Q: An arginine on one helix of the target, precorrin-2 dehydrogenase from Eubacteriales, sits amid the CDR3 loop of a nanobody binder.

The target is: MSRYFPLFVDLEQEKIVVVGAGRIAERRIRTLLSFDARITVLAPEATEAIKTWAEEGVLHWQQACWSQEAEKLLEGSLFVLSAADDSAVNEAVCSACRRRAIPVNCADDRSQCDFYFPGIAEGGGVTAGITAGGTNHRLAREATEKVRELLSKM

The starting binder, numbered sequentially rather than by an antibody scheme, is: QVQLQESGGGLVQAGGSLRLSCAASGTIVSIMLMGWYRQAPGKEREFVATIDFLGVTNYADSVKGRFTISRDNAKNTVYLQMNSLKPEDTAVYYCAVEDILLLFDDEAYDYWGQGTQVTVSS

This is the structural model for those sequences.
């Protein structure tokens, strides 16, 4: 039996902080926005998509480097995503989250993660989250696709 | 399963226009990132344009002002309107889709089309 307990969480208007604004952050933010999360991004630079979202008021972009003063941005977060391109920054963010008992997902270090993201299948009024334990992306993808097919026939 | 069918390629004279289409089956277009890439002979595949579920578009510098990406959610189709075509735009154009609900994976694009040839003669 897997040690990872699945939960379904209502993200609507929940505060989520993302540290880093590169390609990985962009992909995660795009998904979280589709669930209406209230996102704050902390990074000195950002992809064009993230800049556009900030300009249109879809999310808040705090244009700054990570610092100890930035830790106050983490307060009240449902969870934090640490996706900076500097592993030292990611380690610092995870430590700050741990001190505050805020769940964190660290993009460059699986061992620092308090939770993992699934493949998502929806259909027939049903939502399923699928994981292969983080070690077999092909299997997780194939399983997600098969579950989607099943749900489309309900 | 997402399946992608590209169409609209062909031969056109410089200064002309083409409209590429990519029909996605089994896709909820509103929640996927859809895009176009191209590969000229002997060159690396390069980014052309993307459009996301919020309608946010991004373009390569080389095509800005000449190409327009759009989508039709009712048809699950993404379009690339290519105007003022140049011989340098000659390439195989690939449709790509990123499934944003496969959160376990950091890879950019999950599904690719087979490509459609665009040839721009001088």
């Amino acid at each position: 039996m897997s040690r990872y307990f699945p939960l379904f969480v209502d993200l609507e208007q929940e505060k989520i902080v993302v540290v880093g604004a590169g390609r990985i952050a962009e992909r995660r933010i795009r998904t979280l926005l589709s669930f209406d999360a209230r996102i704050t991004v902390l990074a000195p630079e950002a992809t064009e998509a993230i800049k556009t979202w900030a300009e249109e008021g879809v999310l808040h972009w705090q244009q700054a480097c990570w610092s100890q003063e930035a830790e106050k941005l983490l307060e009240g977060s449902l969870f934090v995503l640490s996706a900076a391109d500097d592993s030292a920054v990611n380690e610092a963010v995870c430590s700050a989250c741990r001190r505050r008992a805020i769940p964190v997902n660290c993009a460059d270090d699986r061992s620092q993660c308090d939770f993992y993201f699934p493949g998502i299948a929806e259909g027939g009024g049903v939502t399923a989250g699928i994981t292969a334990g983080g070690t077999n992306h092909r299997l997780a993808r194939e399983a997600t696709e098969k579950v989607r097919e099943l749900l489309s026939k309900m | 399963q997402v399946q992608l069918q590209e169409s609209g390629g062909g031969l056109v004279q410089a200064g002309g226009s083409l409209r590429l289409s990519c029909a996605a089956s089994g896709t909820i277009v509103s929640i996927m990132l859809m895009g176009w890439y191209r590969q000229a002979p002997g060159k690396e595949r390069e980014f052309v344009a993307t459009i996301d579920f919020l309608g946010v578009t991004n373009y390569a510098d080389s095509v800005k002002g000449r190409f327009t990406i759009s989508r039709d959610n009712a048809k699950n189709t993404v379009y690339l309107q290519m105007n003022s075509l140049k011989p340098e735009d000659t390439a195989v154009y690939y449709c790509a889709v990123e499934d944003i609900l496969l959160l376990f994976d950091d890879e950019a694009y999950d599904y690719w089309g087979q490509g459609t040839q665009v040839t721009v003669s001088s």

What does that arginine do?

A: Target R27 forms salt bridges with binder E98 and D110 and hydrogen bonds with the loop's backbone. Every structure and outcome here is computed rather than measured.

Q: How does swapping binder V to I at position 56 and D to S at position 105 change affinity?

A: It is predicted to rise greatly, and this becomes the working design. In CDR2, I56 rests on target T52, as valine does. In CDR3, position 105 shifts its backbone hydrogen bond from target R27 to R28. Binder L54 also reaches target V58. Better nonpolar packing may help, but neither swap is tested alone.

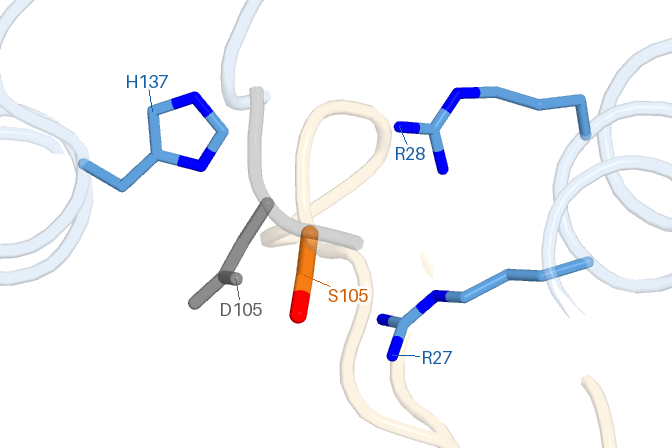
D to S at position 105 near target R27, R28 and H137, with the old side chain gray, the new orange and the target blue. Here and below, any dashes link polar atoms that lie close in one sampled model; some don't hold up in repeat predictions, and the text doesn't count them.

Q: Keep or cut S to D at position 105 with A to P at position 108?

A: Cut; predicted binding worsens. Binder D105 gains a salt bridge to target R141, while position 108 still only grazes target R27. The contacts don't explain the loss, though proline may constrain the loop.

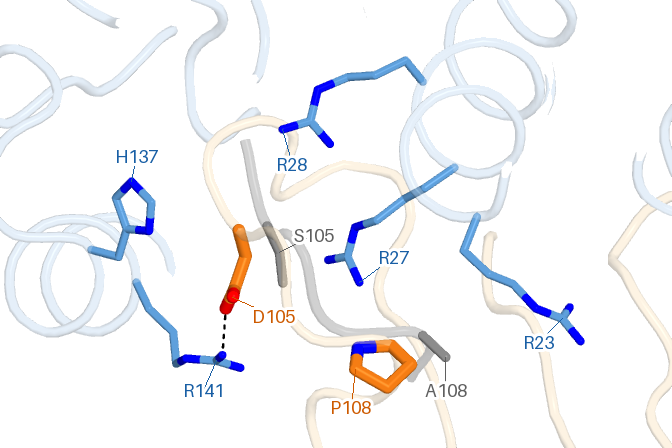
S to D at position 105 and A to P at position 108, near target R27, R28 and R141.

Q: Does the variant with L to S at position 33 and D to E at position 52 lose affinity?

A: Yes, the predicted loss is large, and no reliable pose emerges. In the working design, CDR1's L33 lies against target R30 and CDR2's D52 hydrogen bonds to target W53. Shrinking one or lengthening the other may spoil that fit.

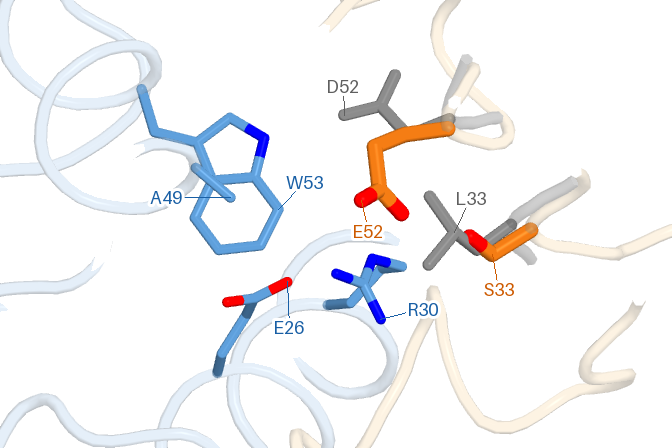
L to S at position 33 and D to E at position 52, overlaid on the earlier pose near target R30 and W53.

Q: Would N to D at position 58 with Y to D at position 111 be a gain or a loss?

A: A large predicted loss, with the binder's placement uncertain. Binder N58 and Y111 hydrogen bond to target T52 and E145 respectively. Aspartates there might be repelled by target E48 and E145.

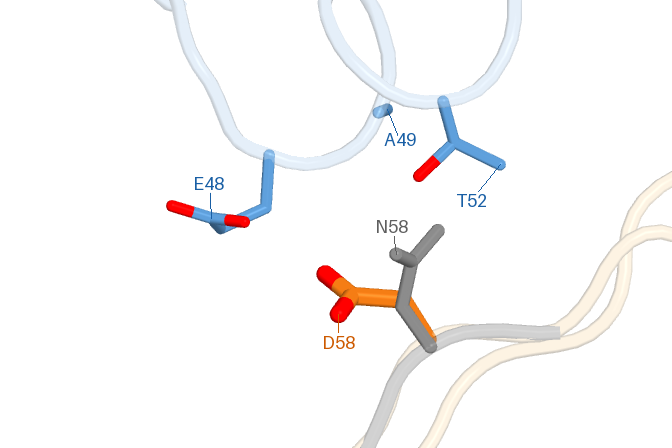
N to D at position 58, overlaid on the earlier pose near target E48, A49 and T52.

Q: Does F to N at position 53 with T to A at position 57 outperform the working design?

A: No, it is predicted to do far worse and finds no dependable pose. Binder F53 covers target R30, L33 and S34, whereas binder T57 has no lasting contact, so losing the ring is the likelier cause.

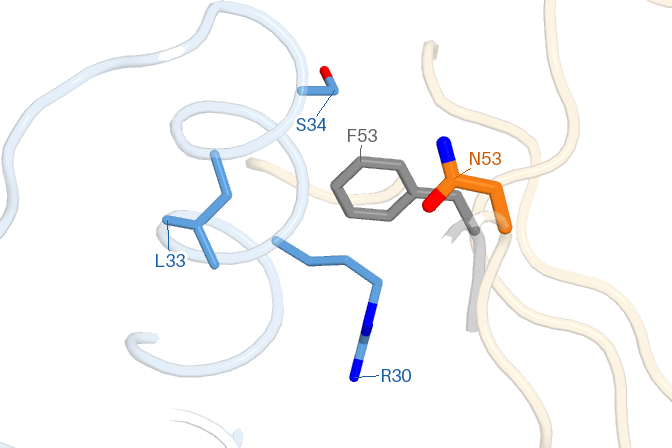
F to N at position 53, overlaid on the earlier pose near target R30, L33 and S34.

Q: How does L to P at position 33 with F to V at position 104 change affinity?

A: The prediction is that it falls. Binder P33 still meets target R30. Binder V104 keeps the ring's packing against target P118 and A140, but not against G119, H137 or R141. Proline may distort CDR1, so valine isn't necessarily responsible.

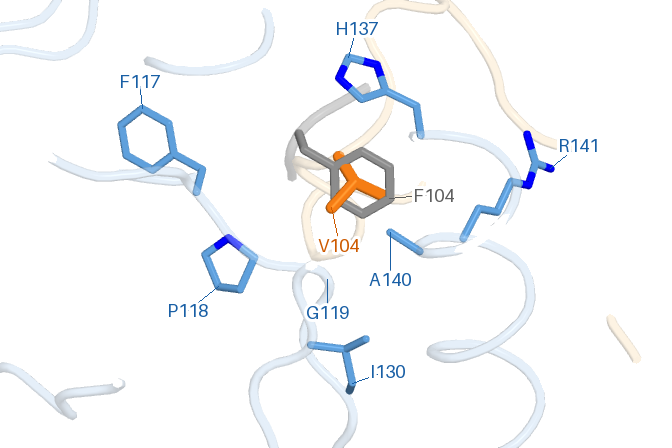
F to V at position 104, near target P118, H137 and A140.

Q: What's your call on F to L at position 104 with D to I at position 110?

A: Cut; modelled binding weakens. Binder L104 moves to lie against target R28, T31, L81 and F117. Uncharged I110 gives up the binder aspartate's salt bridges to target R27 and R141, a plausible cost.

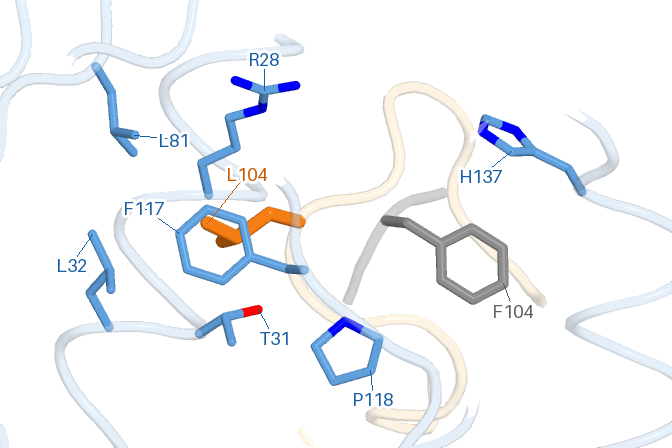
F to L at position 104, near target R28, T31, L81 and F117.

Q: Is affinity lost with N to P at position 58 and A to V at position 108?

A: Yes, as computed. Binder position 58 trades its hydrogen bond to target T52 for packing against target A49, and binder V108 stays at the fringe. Binder D106 also loses its backbone bond to target R23. The missing hydrogen bonds may matter.

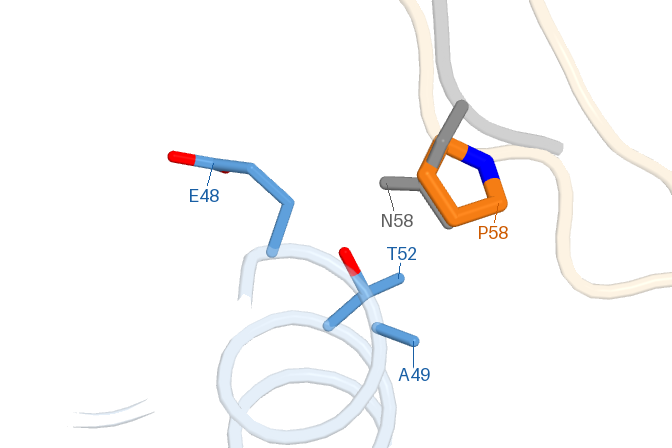
N to P at position 58, near target A49 and T52.

Q: Is V to L at position 29 with D to I at position 106 a gain or a loss?

A: Neither; predicted binding is about level, and the swaps aren't kept. CDR1's L29 adds target I120 and A121 to its contacts with target E122 and R148. Binder position 106 lets go of target R23, I24 and R28, losing a salt bridge. The effects may cancel.

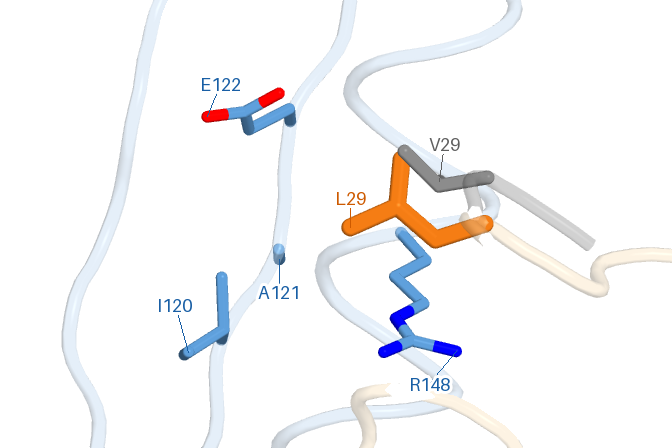
V to L at position 29, near target I120, A121, E122 and R148.

Q: Does L to I at position 33 with L to D at position 101 beat the working design?

A: No, it falls far short in the predictions. Binder I33 still touches target R30. Binder D101 keeps the backbone pairing with target I120 but loses leucine's packing against target T144 and R148, and binder F53 slips off target L33 and S34. Placing a charge against nonpolar I120 is probably costly.

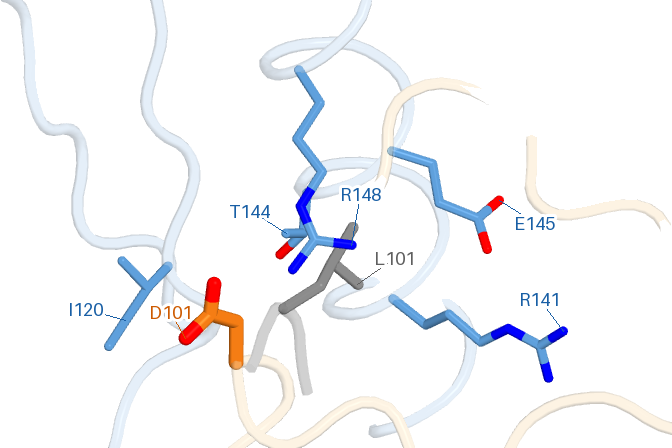
L to D at position 101, near target I120, T144 and R148.

Q: What does F to M at position 53 with D to I at position 99 do to affinity?

A: It is expected to drop sharply. Binder M53 only brushes target R30, abandoning most of the ring's patch. Binder I99 touches target R148 but loses the salt bridge to it and the backbone bond to target R27. Either change could be responsible.

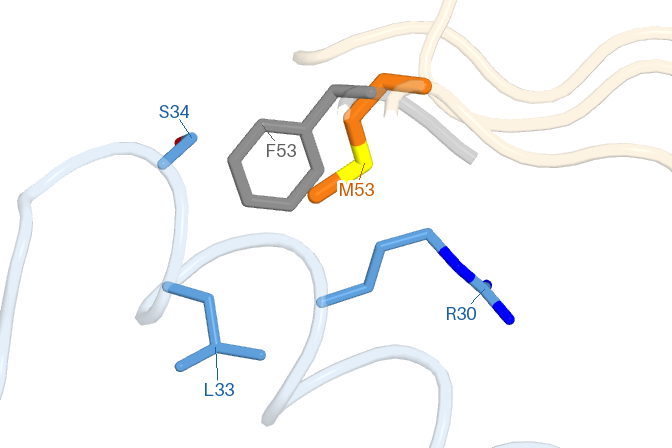
F to M at position 53, near target R30, L33 and S34.

Q: Keep or cut L to F at position 33 with D to M at position 106?

A: Cut; predicted binding is much worse, with no settled pose. Binder F33 may crowd target R30 where leucine fits, and methionine cannot replace the salt bridge from binder D106 to target R28.

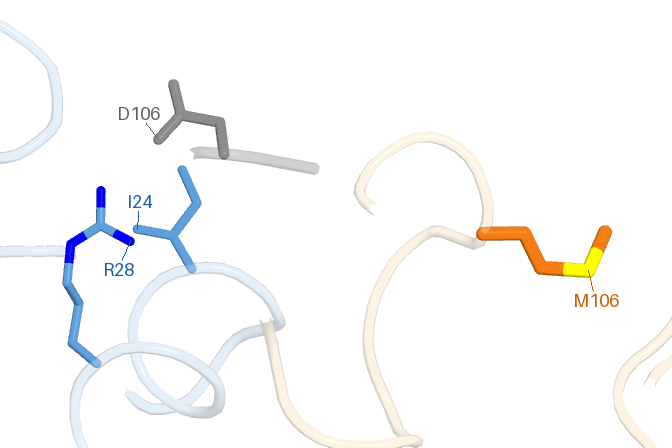
D to M at position 106, overlaid on the earlier pose near target I24 and R28.

Q: Does I to Q at position 56 with S to W at position 105 cost affinity?

A: Yes, a great deal, as modelled. Binder Q56 stays on target T52, and bulky W105 adds packing against target R27, H137 and R141. But CDR2 loses contacts with target L33, W53 and V58, suggesting an unfavorable shift in the whole fit.

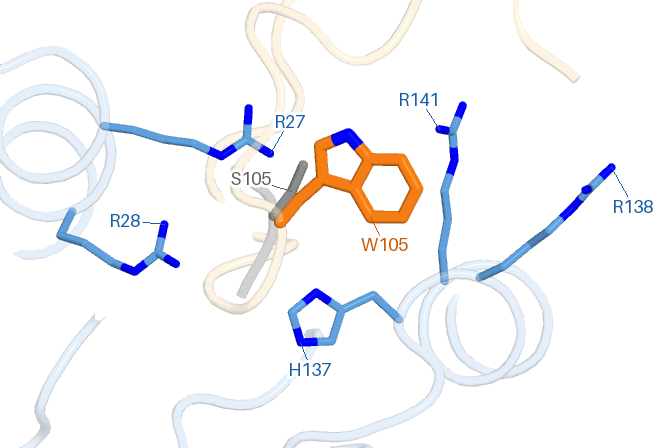
S to W at position 105, near target R27, H137 and R141.

Q: Would I to V at position 28 with D to L at position 106 help or hurt?

A: It hurts predicted binding. Binder position 28 loses a faint touch on target R148. Binder L106 lies against target I24 and H137, which may not repay the lost salt bridge to target R28 and backbone bond to target R23.

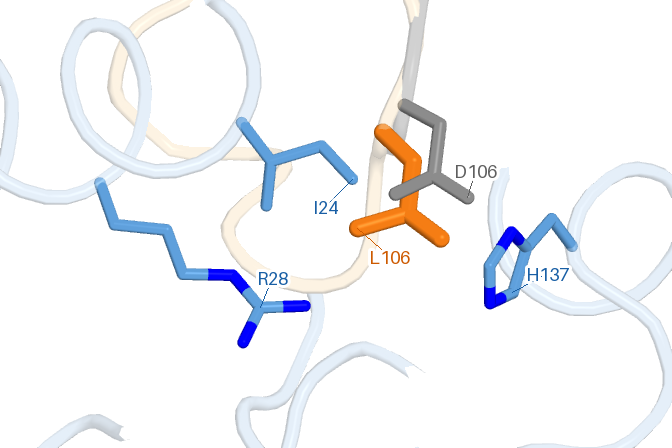
D to L at position 106, near target I24, R28 and H137.

Q: Does F to V at position 104 with E to G at position 107 outperform the working design?

A: Yes, it is predicted to bind better, and it becomes the working design. Binder V104 now leans on target R27, while binder L103 covers target P118, G119 and A140 in the ring's place. Binder A108 takes over from position 107 in making a backbone bond to R27. Glycine may let the loop rearrange. The same valine swap fares worse alongside binder P33, so context appears to matter.

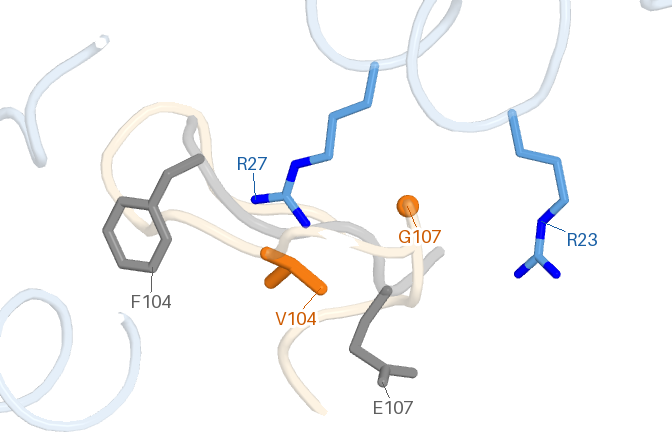
F to V at position 104 and E to G at position 107 near target R23 and R27, with the old binder overlaid on the new pose.

Q: How does S to D at position 105 with D to Y at position 110 change affinity?

A: Computed affinity goes down. Binder D105 engages target R28 and H137 more than serine does, but binder Y110 loses the salt bridge to target R27 and the backbone bond to target R141. That again suggests aspartate suits position 110.

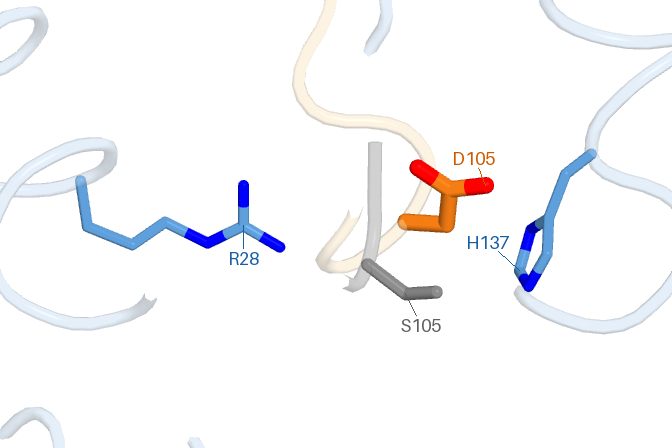
S to D at position 105, near target R28 and H137.

Q: What's your call on L to F at position 101 with V to A at position 104?

A: Cut; predicted binding declines. Binder F101 keeps its hold on target I120 and adds target F35, and binder A104 still meets target R27. However, CDR1 loses contacts with target E122, R148 and E149, and binder E98 nears the like-charged target E26, which may outweigh the added packing.

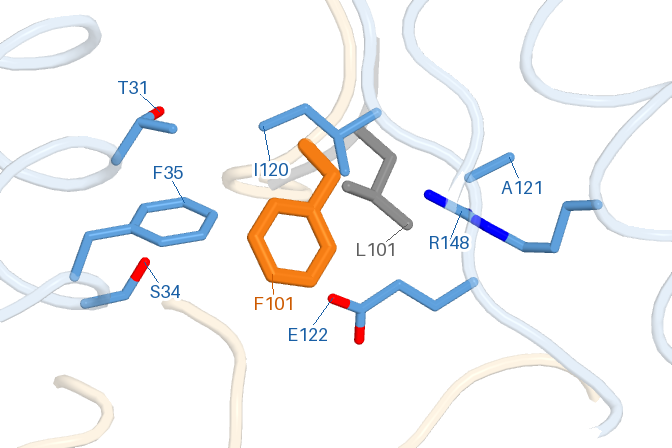
L to F at position 101, near target F35 and I120.

Q: Which design is best overall?

A: The one with V to I at position 56, F to V at position 104, D to S at position 105 and E to G at position 107. It is predicted to bind far better than the start, with a confidently modelled interface.

Its sequence is: QVQLQESGGGLVQAGGSLRLSCAASGTIVSIMLMGWYRQAPGKEREFVATIDFLGITNYADSVKGRFTISRDNAKNTVYLQMNSLKPEDTAVYYCAVEDILLLVSDGAYDYWGQGTQVTVSS

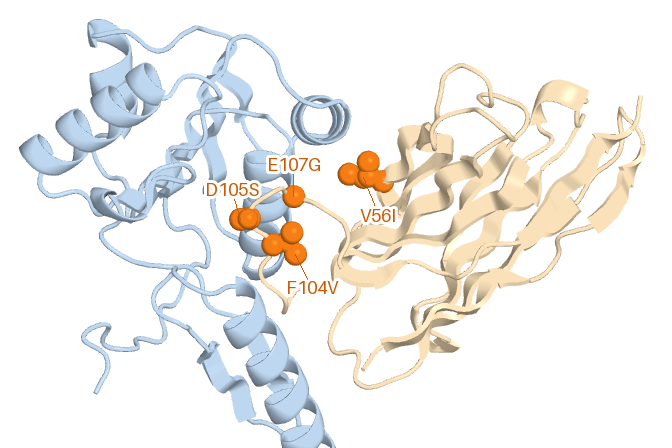
The final complex, with the target pale blue, the binder pale orange and the changed side chains as orange spheres.

Q: So what does this target want from a binder?

A: The predictions favor acidic side chains facing its arginines: binder E98 at target R27 and R30, binder D99 at target R148, and binder D110 at target R27. They favor binder leucines at 101 to 103, along target P118 to I120 and the helix bearing A140 and T144, followed by compact V104 and S105 and a flexible G107. Around target R30 and T52, they favor a binder with leucine at 33, an aromatic ring at 53 and a branched nonpolar side chain at 56.

The swaps all come in pairs, so each preference is an inference. With that caution, the predictions argue against a charge at binder position 101, a bulky ring at 105, acids at 58 and 111, prolines at 33, 58 and 108, and giving up F53 or D110.